# Mutations in a nanobody directed at an Enterococcus helix-turn-helix regulator

A protein surface rich in charged side chains and exposed backbone is well solvated, so a binder must replace the interactions with water that it displaces. The site considered here, on a helix-turn-helix transcriptional regulator from Enterococcus, poses this problem to a 122-residue nanobody. All structures and outcomes below are model predictions, and none was measured experimentally.

Target sequence: MSVKQVDKKALKVQYLLPKTKLKEVRRLKKVTTAEIAKIIGVSREHYEKKEAGKYPFQDYEMILISQELGEEVSNLFFLNINISN

Starting nanobody sequence: QWQLVESGGGLVQAGGSLRLSCTASGFTFDDYRFGWYRQTAGNEREWVAFIGIYGGTNYADSVKGRFTISRDNAKNTVYLQMNSLKPEDTAVYYCATVFLYGGRFRPINDYWGQGTPVTVSS

Here is the predicted structure of the unmutated complex.
């Protein structure tokens, strides 16, 4: 009998969240979703799905966005994540 | 060869305004992010302002609301509009191509121009 793997879908529900701080910062700095999409090499529509928490950002994508917006990766992507004991 | 040439500094009374310019050559200006730094004698350069490729900005707390960084890609030029100037803004101002590392805006290389001096009298 094999040990059941962790349910990836359940983990995504808990941790793959809308990037509300990223959206707030991007809008305050008046950078469009089309412009950020160009920075990370995806379509505007694909970027918007990532920003909404439908798909994950890759680590290099997070770095590129951090460079463009002049904000730390942790502030844009990981702020307000609830961690339960 | 990469060149960054700062200009527009001078002597101004407290409360006054200056606009600094930074003209770039020897590289594709549009592909880079820029910052302004300033330095007083005997101290390290301190970061002042940042501008991204698409114009997102960030500022040191000491200058927020008073300074505005901008870029004109057609002229290969970065600007720093400095309003409501204070004596503590007195420094030599430098521009640089920058990246964010370890919470700080750092120059991509160690290349610095001569800078442009700004003196704010009380």
């Amino acid at each position: 009998m094999s040990v059941k793997q962790v349910d990836k879908k359940a983990l995504k529900v808990q941790y793959l969240l809308p990037k509300t701080k990223l959206k707030e910062v991007r809008r305050l700095k008046k950078v469009t979703t089309a412009e950020i999409a160009k920075i990370i090499g995806v379509s505007r529509e694909h970027y918007e799905k990532k920003e909404a928490g439908k798909y994950p950002f890759q680590d290099y994508e997070m770095i590129l966005i951090s460079q463009e917006l002049g904000e730390e990766v942790s502030n844009l992507f990981f702020l307000n994540i609830n961690i339960s004991n | 060869q990469w060149q960054l040439v700062e200009s527009g500094g001078g002597l101004v009374q407290a409360g006054g305004s200056l606009r600094l310019s930074c003209t770039a050559s020897g590289f594709t200006f549009d592909d880079y992010r820029f910052g302004w730094y300033r330095q007083t004698a005997g101290n390290e350069r301190e970061w002042v302002a940042f501008i991204g490729i698409y114009g997102g900005t960030n500022y040191a707390d000491s200058v927020k609301g008073r300074f505005t960084i901008s870029r004109d890609n057609a002229k290969n030029t970065v600007y720093l509009q400095m309003n409501s100037l204070k004596p503590e803004d007195t420094a030599v101002y430098y521009c640089a191509t920058v990246f964010l590392y370890g919470g700080r805006f750092r120059p991509i290389n160690d290349y610095w121009g001569q800078g442009t001096p700004v003196t704010v009298s009380s």

Residues are numbered sequentially along each chain, not by an antibody scheme. In the starting design, R33 of CDR1 forms a salt bridge with target E68. CDR2 hydrogen-bonds to target K29, E68 and G70 and reaches E35 and I39, while CDR3 lies along target Q67 and the G70–E72 loop. All mutations are in the binder, and each variant is made from and compared with the working design, the best sequence up to that point.

Variant 1. I53K and Y54W alter neighbouring CDR2 residues that both make backbone hydrogen bonds to target E68, with Y54 also resting against target E35 and I39. Together the changes decrease predicted affinity. No reliable binding geometry emerges, so contacts cannot show whether the added charge or the larger ring is responsible.

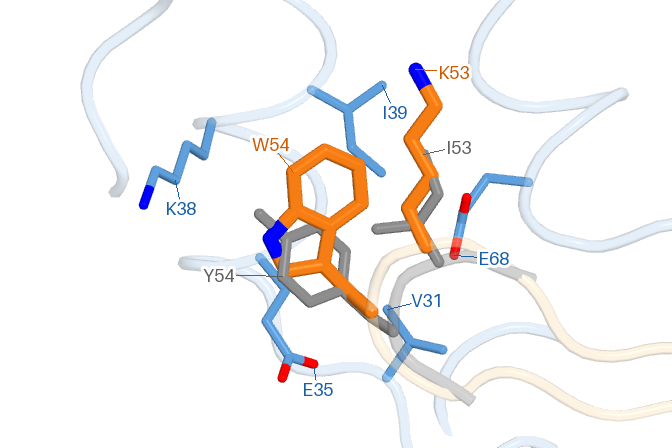
Y54W and I53K near target V31, E35, K38, I39 and E68, with old side chains in gray, new ones in orange and target residues in blue. Here and below, any dashes link polar atoms that lie close in one sampled model; a bond that most other predictions lack is treated as absent in the text.

Variant 2. L100T and G102R modify CDR3, where L100 makes a backbone hydrogen bond to target Q67 and lies against E71 and E72, and G102 grazes target E72. The predicted effect on binding is unfavorable. The variant cannot be placed with confidence, and the loss cannot be assigned to either mutation.

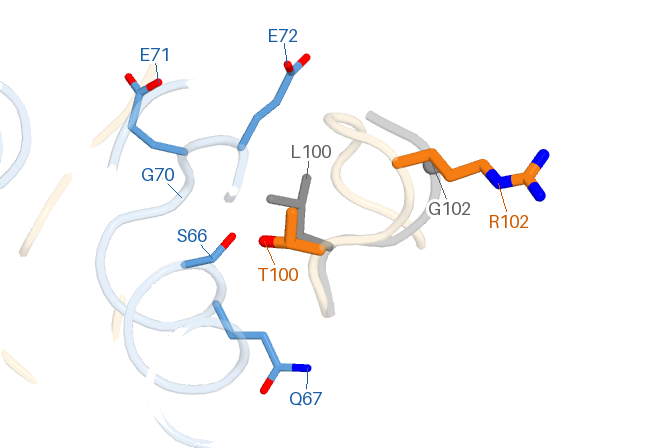
L100T and G102R beside target S66, Q67 and G70–E72.

Variant 3. Y54A removes the ring that covers target E35 and I39, and F99R adds charge to a CDR3 position in marginal contact with target Q67. With both made, predicted binding goes down. Lost packing at position 54 may contribute, although the modelled complex is too uncertain to show it.

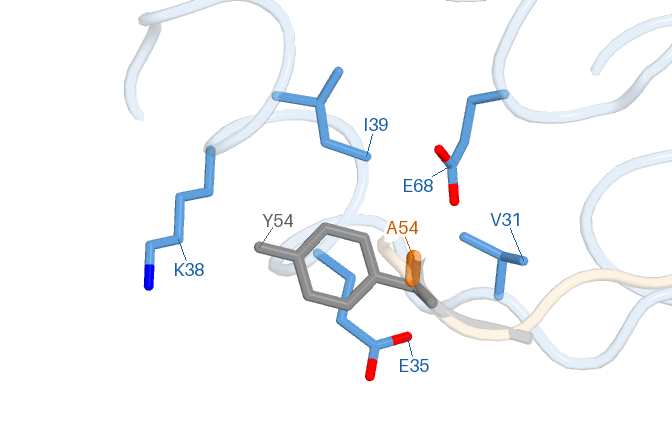
Y54A with target V31, E35, K38, I39 and E68.

Variant 4. F50Y adds a hydroxyl to the CDR2 ring lying over target E68 and G70, while L100I moves the side-chain branch point next to target E71 and E72. The pair lowers computed affinity. Both substitutions are conservative, and there is no dependable structure to explain their cost.

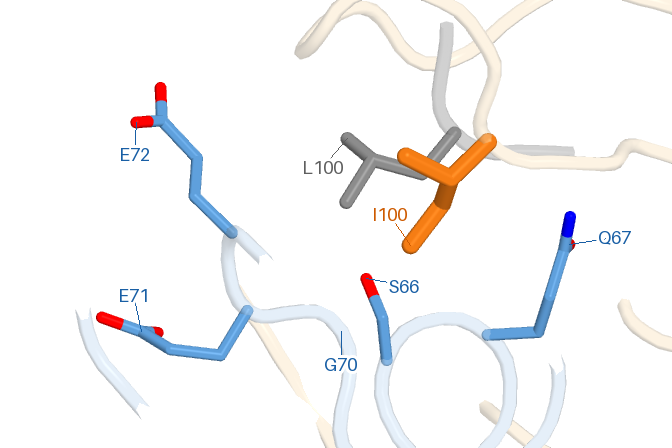
L100I beside target S66, Q67 and G70–E72.

Variant 5. Y54I alone replaces the aromatic contact with target E35 and I39 by a branched aliphatic side chain. The prediction for binding is unfavorable. The new contacts are unresolved, but the result suggests that hydrophobicity alone does not substitute for the ring's reach and flat face.

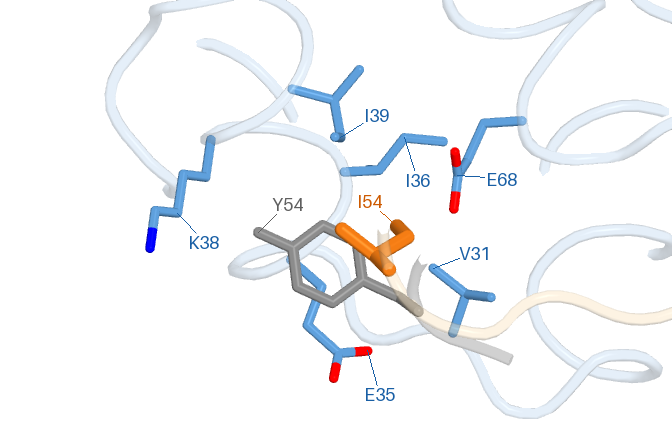
Y54I among target V31, E35, I36, K38, I39 and E68.

Variant 6. G52F and L100Y introduce rings at a CDR2 glycine that skims target E68 and at the leucine adjoining target E71 and E72. Binding is expected to fall. Crowding at either position is plausible, but no well-defined complex is available to test that explanation.

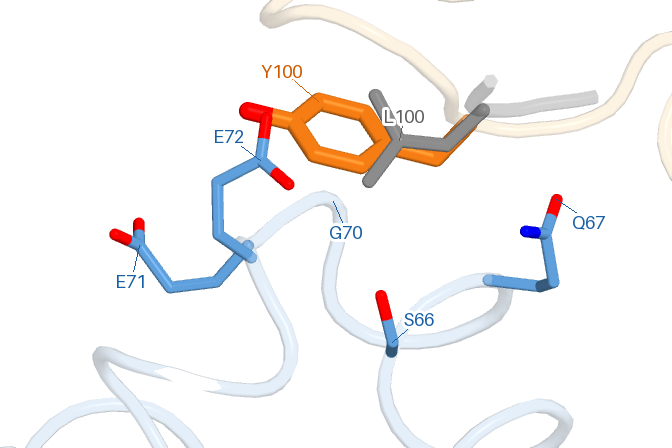
L100Y with target S66, Q67 and G70–E72.

Variant 7. F99T puts a small polar residue in place of a CDR3 ring that only brushes target Q67. The change decreases predicted affinity and leaves the binding orientation uncertain. So slight a contact does not explain the loss; F99 may instead help to shape CDR3.

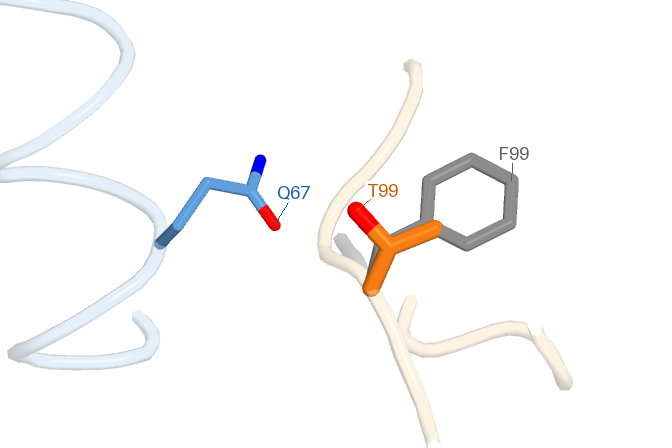
F99T near target Q67, with the variant laid onto the working design's pose.

Variant 8. N58K replaces a CDR2 asparagine that hydrogen-bonds to the backbone of target G70. The predicted effect is strongly favorable. K58 gives up that bond but lies against target E71 and forms a salt bridge with it, while binder L100 gains contact with target G70. Lysine probably supplies both the length and the charge needed to engage this carboxylate. N58K is carried forward in the working design.

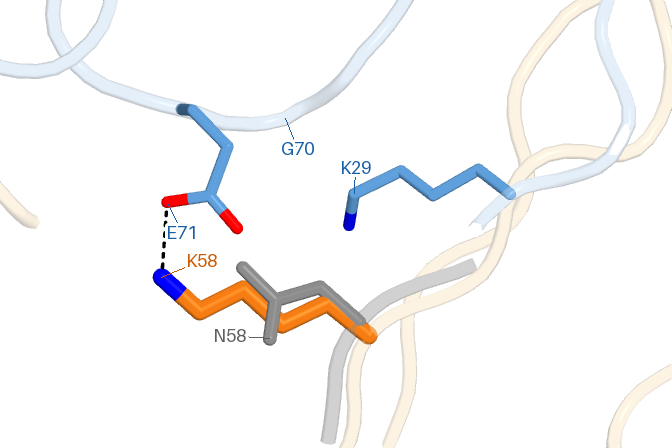
N58K with target K29, G70 and E71.

Variant 9. Y54F removes the hydroxyl from the ring on target E35 and I39, and F99L replaces the ring at the edge of target Q67. Predicted binding goes down. F54 retains its packing and the backbone hydrogen bond to target E68, and L99 remains peripheral, so the contacts do not account for the decline.

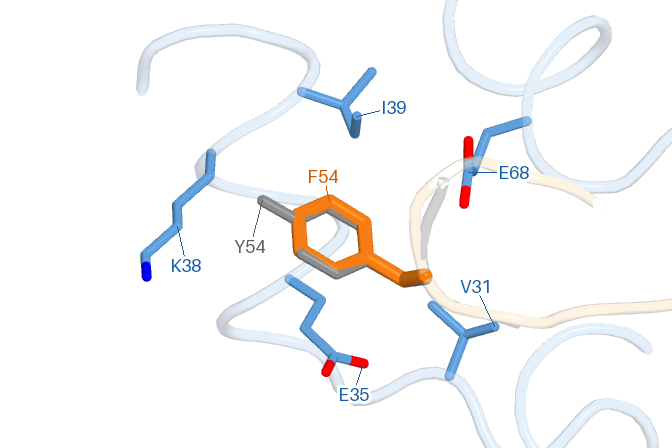
Y54F beside target V31, E35, K38, I39 and E68.

Variant 10. F50R and L100D place charges at two hydrophobic positions, the first covering target E68 and G70 and the second lining target G70–E72. Together they sharply decrease predicted affinity, and no credible binding mode remains. Burying charge is costly, and aspartate may also repel the target's glutamates, but the two mutations' contributions are not separated.

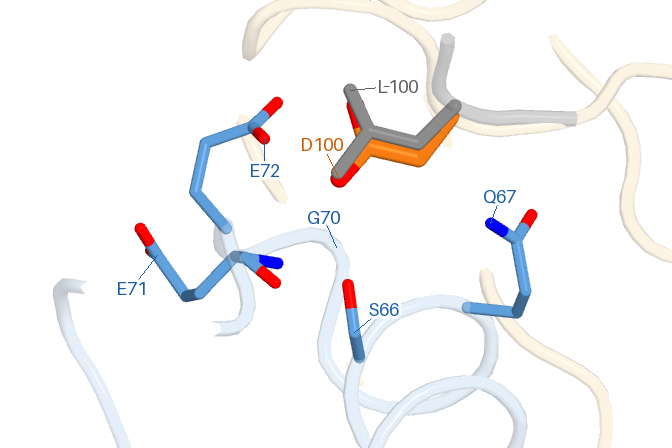
L100D laid onto the working design's pose, near target S66, Q67 and G70–E72.

Variant 11. F50N removes the ring over target E68 and G70, and K58E reverses the charge paired with target E71. The computed effect is strongly unfavorable. The complex is poorly defined, but lost packing and repulsion between binder E58 and target E71 could both contribute.

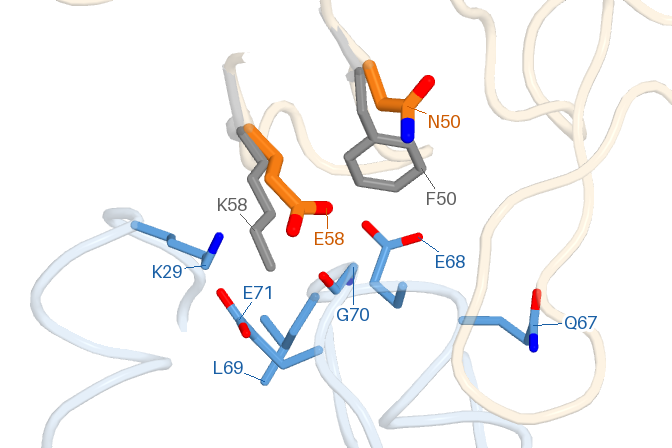
F50N and K58E laid onto the working design's pose, with target K29 and Q67–E71.

Variant 12. G56A and G102R add side chains to two glycines, one in CDR2 lightly touching target K29 and V31, the other in CDR3 at the fringe of target E72. Predicted binding goes up. A56 now nestles against target K29 and L69, whereas R102 still makes little contact with E72. The methyl may fill a small gap, and arginine may complement the acidic loop at a distance, but neither effect is isolated. Both mutations join N58K in the working design.

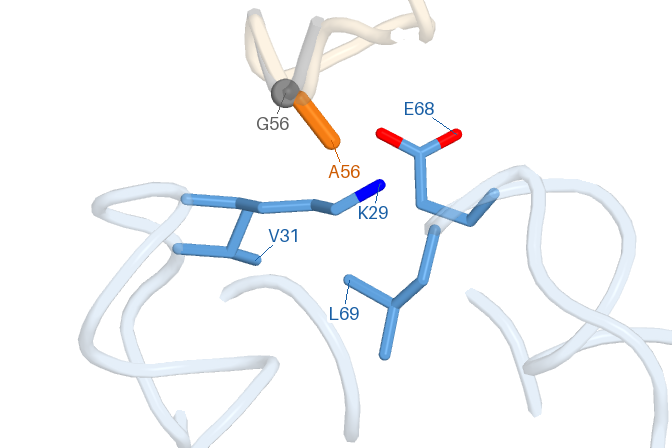
G56A with target K29, V31, E68 and L69.

Variant 13. K58H exchanges the lysine paired with target E71 for a shorter, mostly neutral side chain. The change reduces modelled affinity. H58 hydrogen-bonds to target K29 and the backbone of L69 and G70, and contacts K29, G70 and E71. However, the salt bridge disappears, and binder F50 loses its packing against target E68. The added hydrogen bonds apparently do not repay these losses.

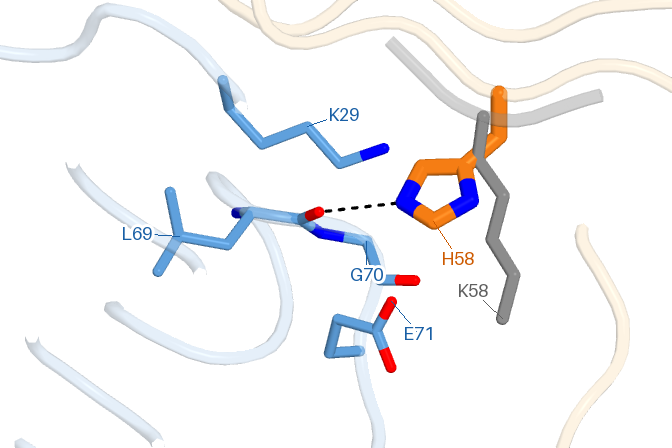
K58H among target K29, L69, G70 and E71.

Variant 14. R33K alters the CDR1 arginine that rests on target Q67 and E68 and pairs with the latter, while L100I reshapes the leucine against target G70 and E71. The prediction is strongly unfavorable, with no trustworthy placement of the binder. Lysine may not reproduce arginine's broad hydrogen-bonding group, but L100I, also present in variant 4, could equally be responsible.

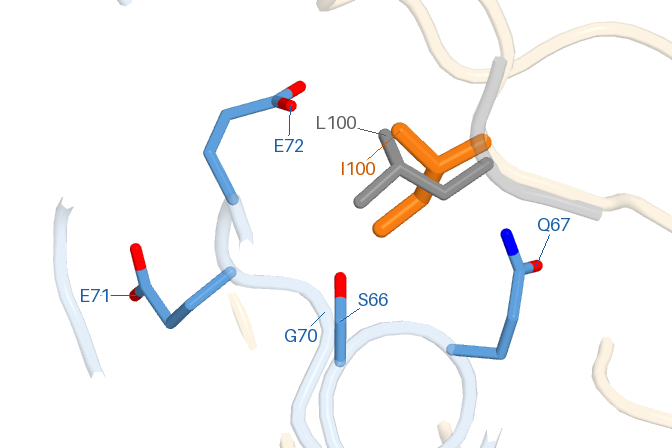
L100I near target S66, Q67 and G70–E72.

Variant 15. Y54F is made alone, at a tyrosine that now contacts target E35, I39 and E68. Predicted binding stays about the same, and the working design keeps tyrosine. F54 preserves these contacts and the backbone hydrogen bond to target E68, so the hydroxyl appears dispensable. This points to F99L as the likelier liability in variant 9, although the backgrounds differ.

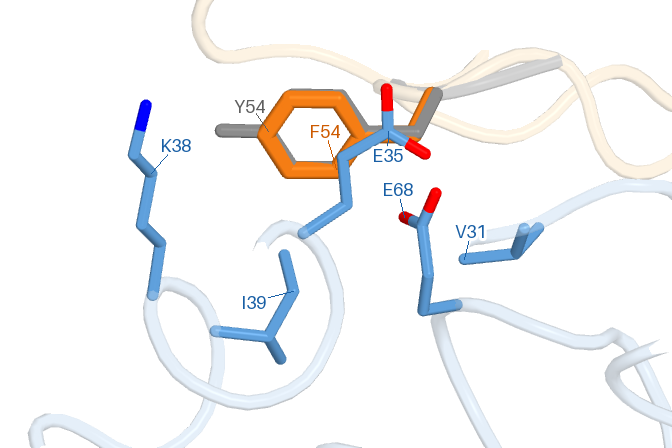
Y54F with target V31, E35, K38, I39 and E68.

Variant 16. Y54A truncates the ring against target E35, I39 and E68, and F99Y adds a hydroxyl to the residue skirting target Q67. The pair decreases predicted affinity. A54 keeps the backbone hydrogen bond and touches target V31 and E35, but no longer packs against I39 or E68; Y99 stays marginal. A need for the ring at position 54 would fit variants 3 and 5, though F99Y may share the cost.

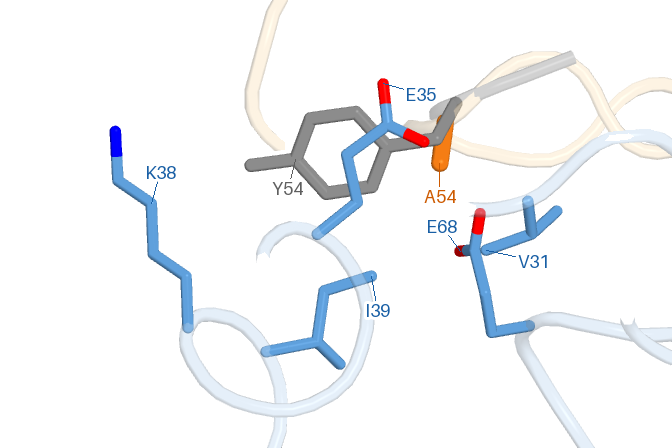
Y54A beside target V31, E35, K38, I39 and E68.

Variant 17. L100V shortens the residue that lies on target G70 and E71 and makes a backbone hydrogen bond to Q67. The predicted effect is unfavorable. V100 keeps the hydrogen bond but packs against target Q67 instead of the loop, suggesting that leucine's reach matters.

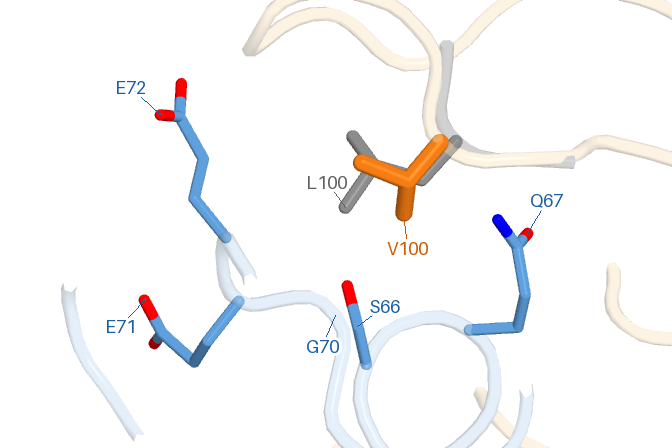
L100V with target S66, Q67 and G70–E72.

The best design overall is variant 12, which carries G56A, N58K and G102R. It ranks far above the starting design, and its interface is predicted with confidence.

Final nanobody sequence: QWQLVESGGGLVQAGGSLRLSCTASGFTFDDYRFGWYRQTAGNEREWVAFIGIYGATKYADSVKGRFTISRDNAKNTVYLQMNSLKPEDTAVYYCATVFLYRGRFRPINDYWGQGTPVTVSS

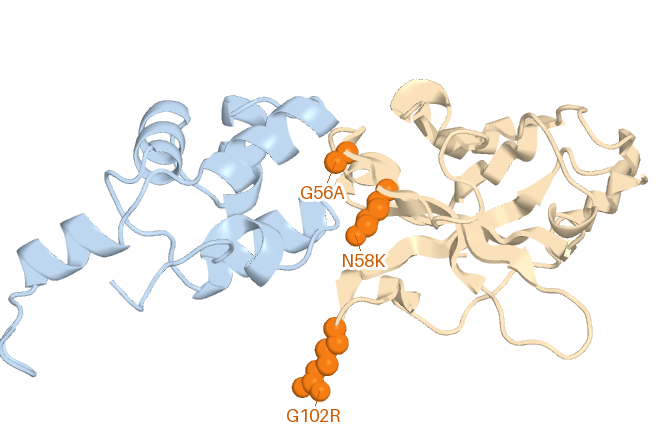
The final complex, with the target in pale blue, the binder in pale orange and side chains that differ from the start as orange spheres.

For this target, the predictions favor long, positively charged side chains that reach its glutamates: binder R33 for target E68 and, most clearly, binder K58 for target E71, where lysine outranks both asparagine and histidine. Backbone hydrogen bonds involving binder I53, Y54, T57, L100 and G103 complete the polar interface.

Around these contacts, the predictions favor closely fitted nonpolar groups. Binder F50 and F105 cover target G70, tyrosine or phenylalanine at position 54 spans target E35 and I39, and leucine at position 100 reaches target G70 and E71. Alanine at binder position 56 and arginine at 102 are favored as a pair, and F99 is best retained despite its slight contact. The predictions argue against an aliphatic residue at position 54 or a shorter one at 100. On the less direct evidence of paired mutations, they also disfavor polar replacements for F50 and acidic residues at 58 or 100, which face the target's acidic loop.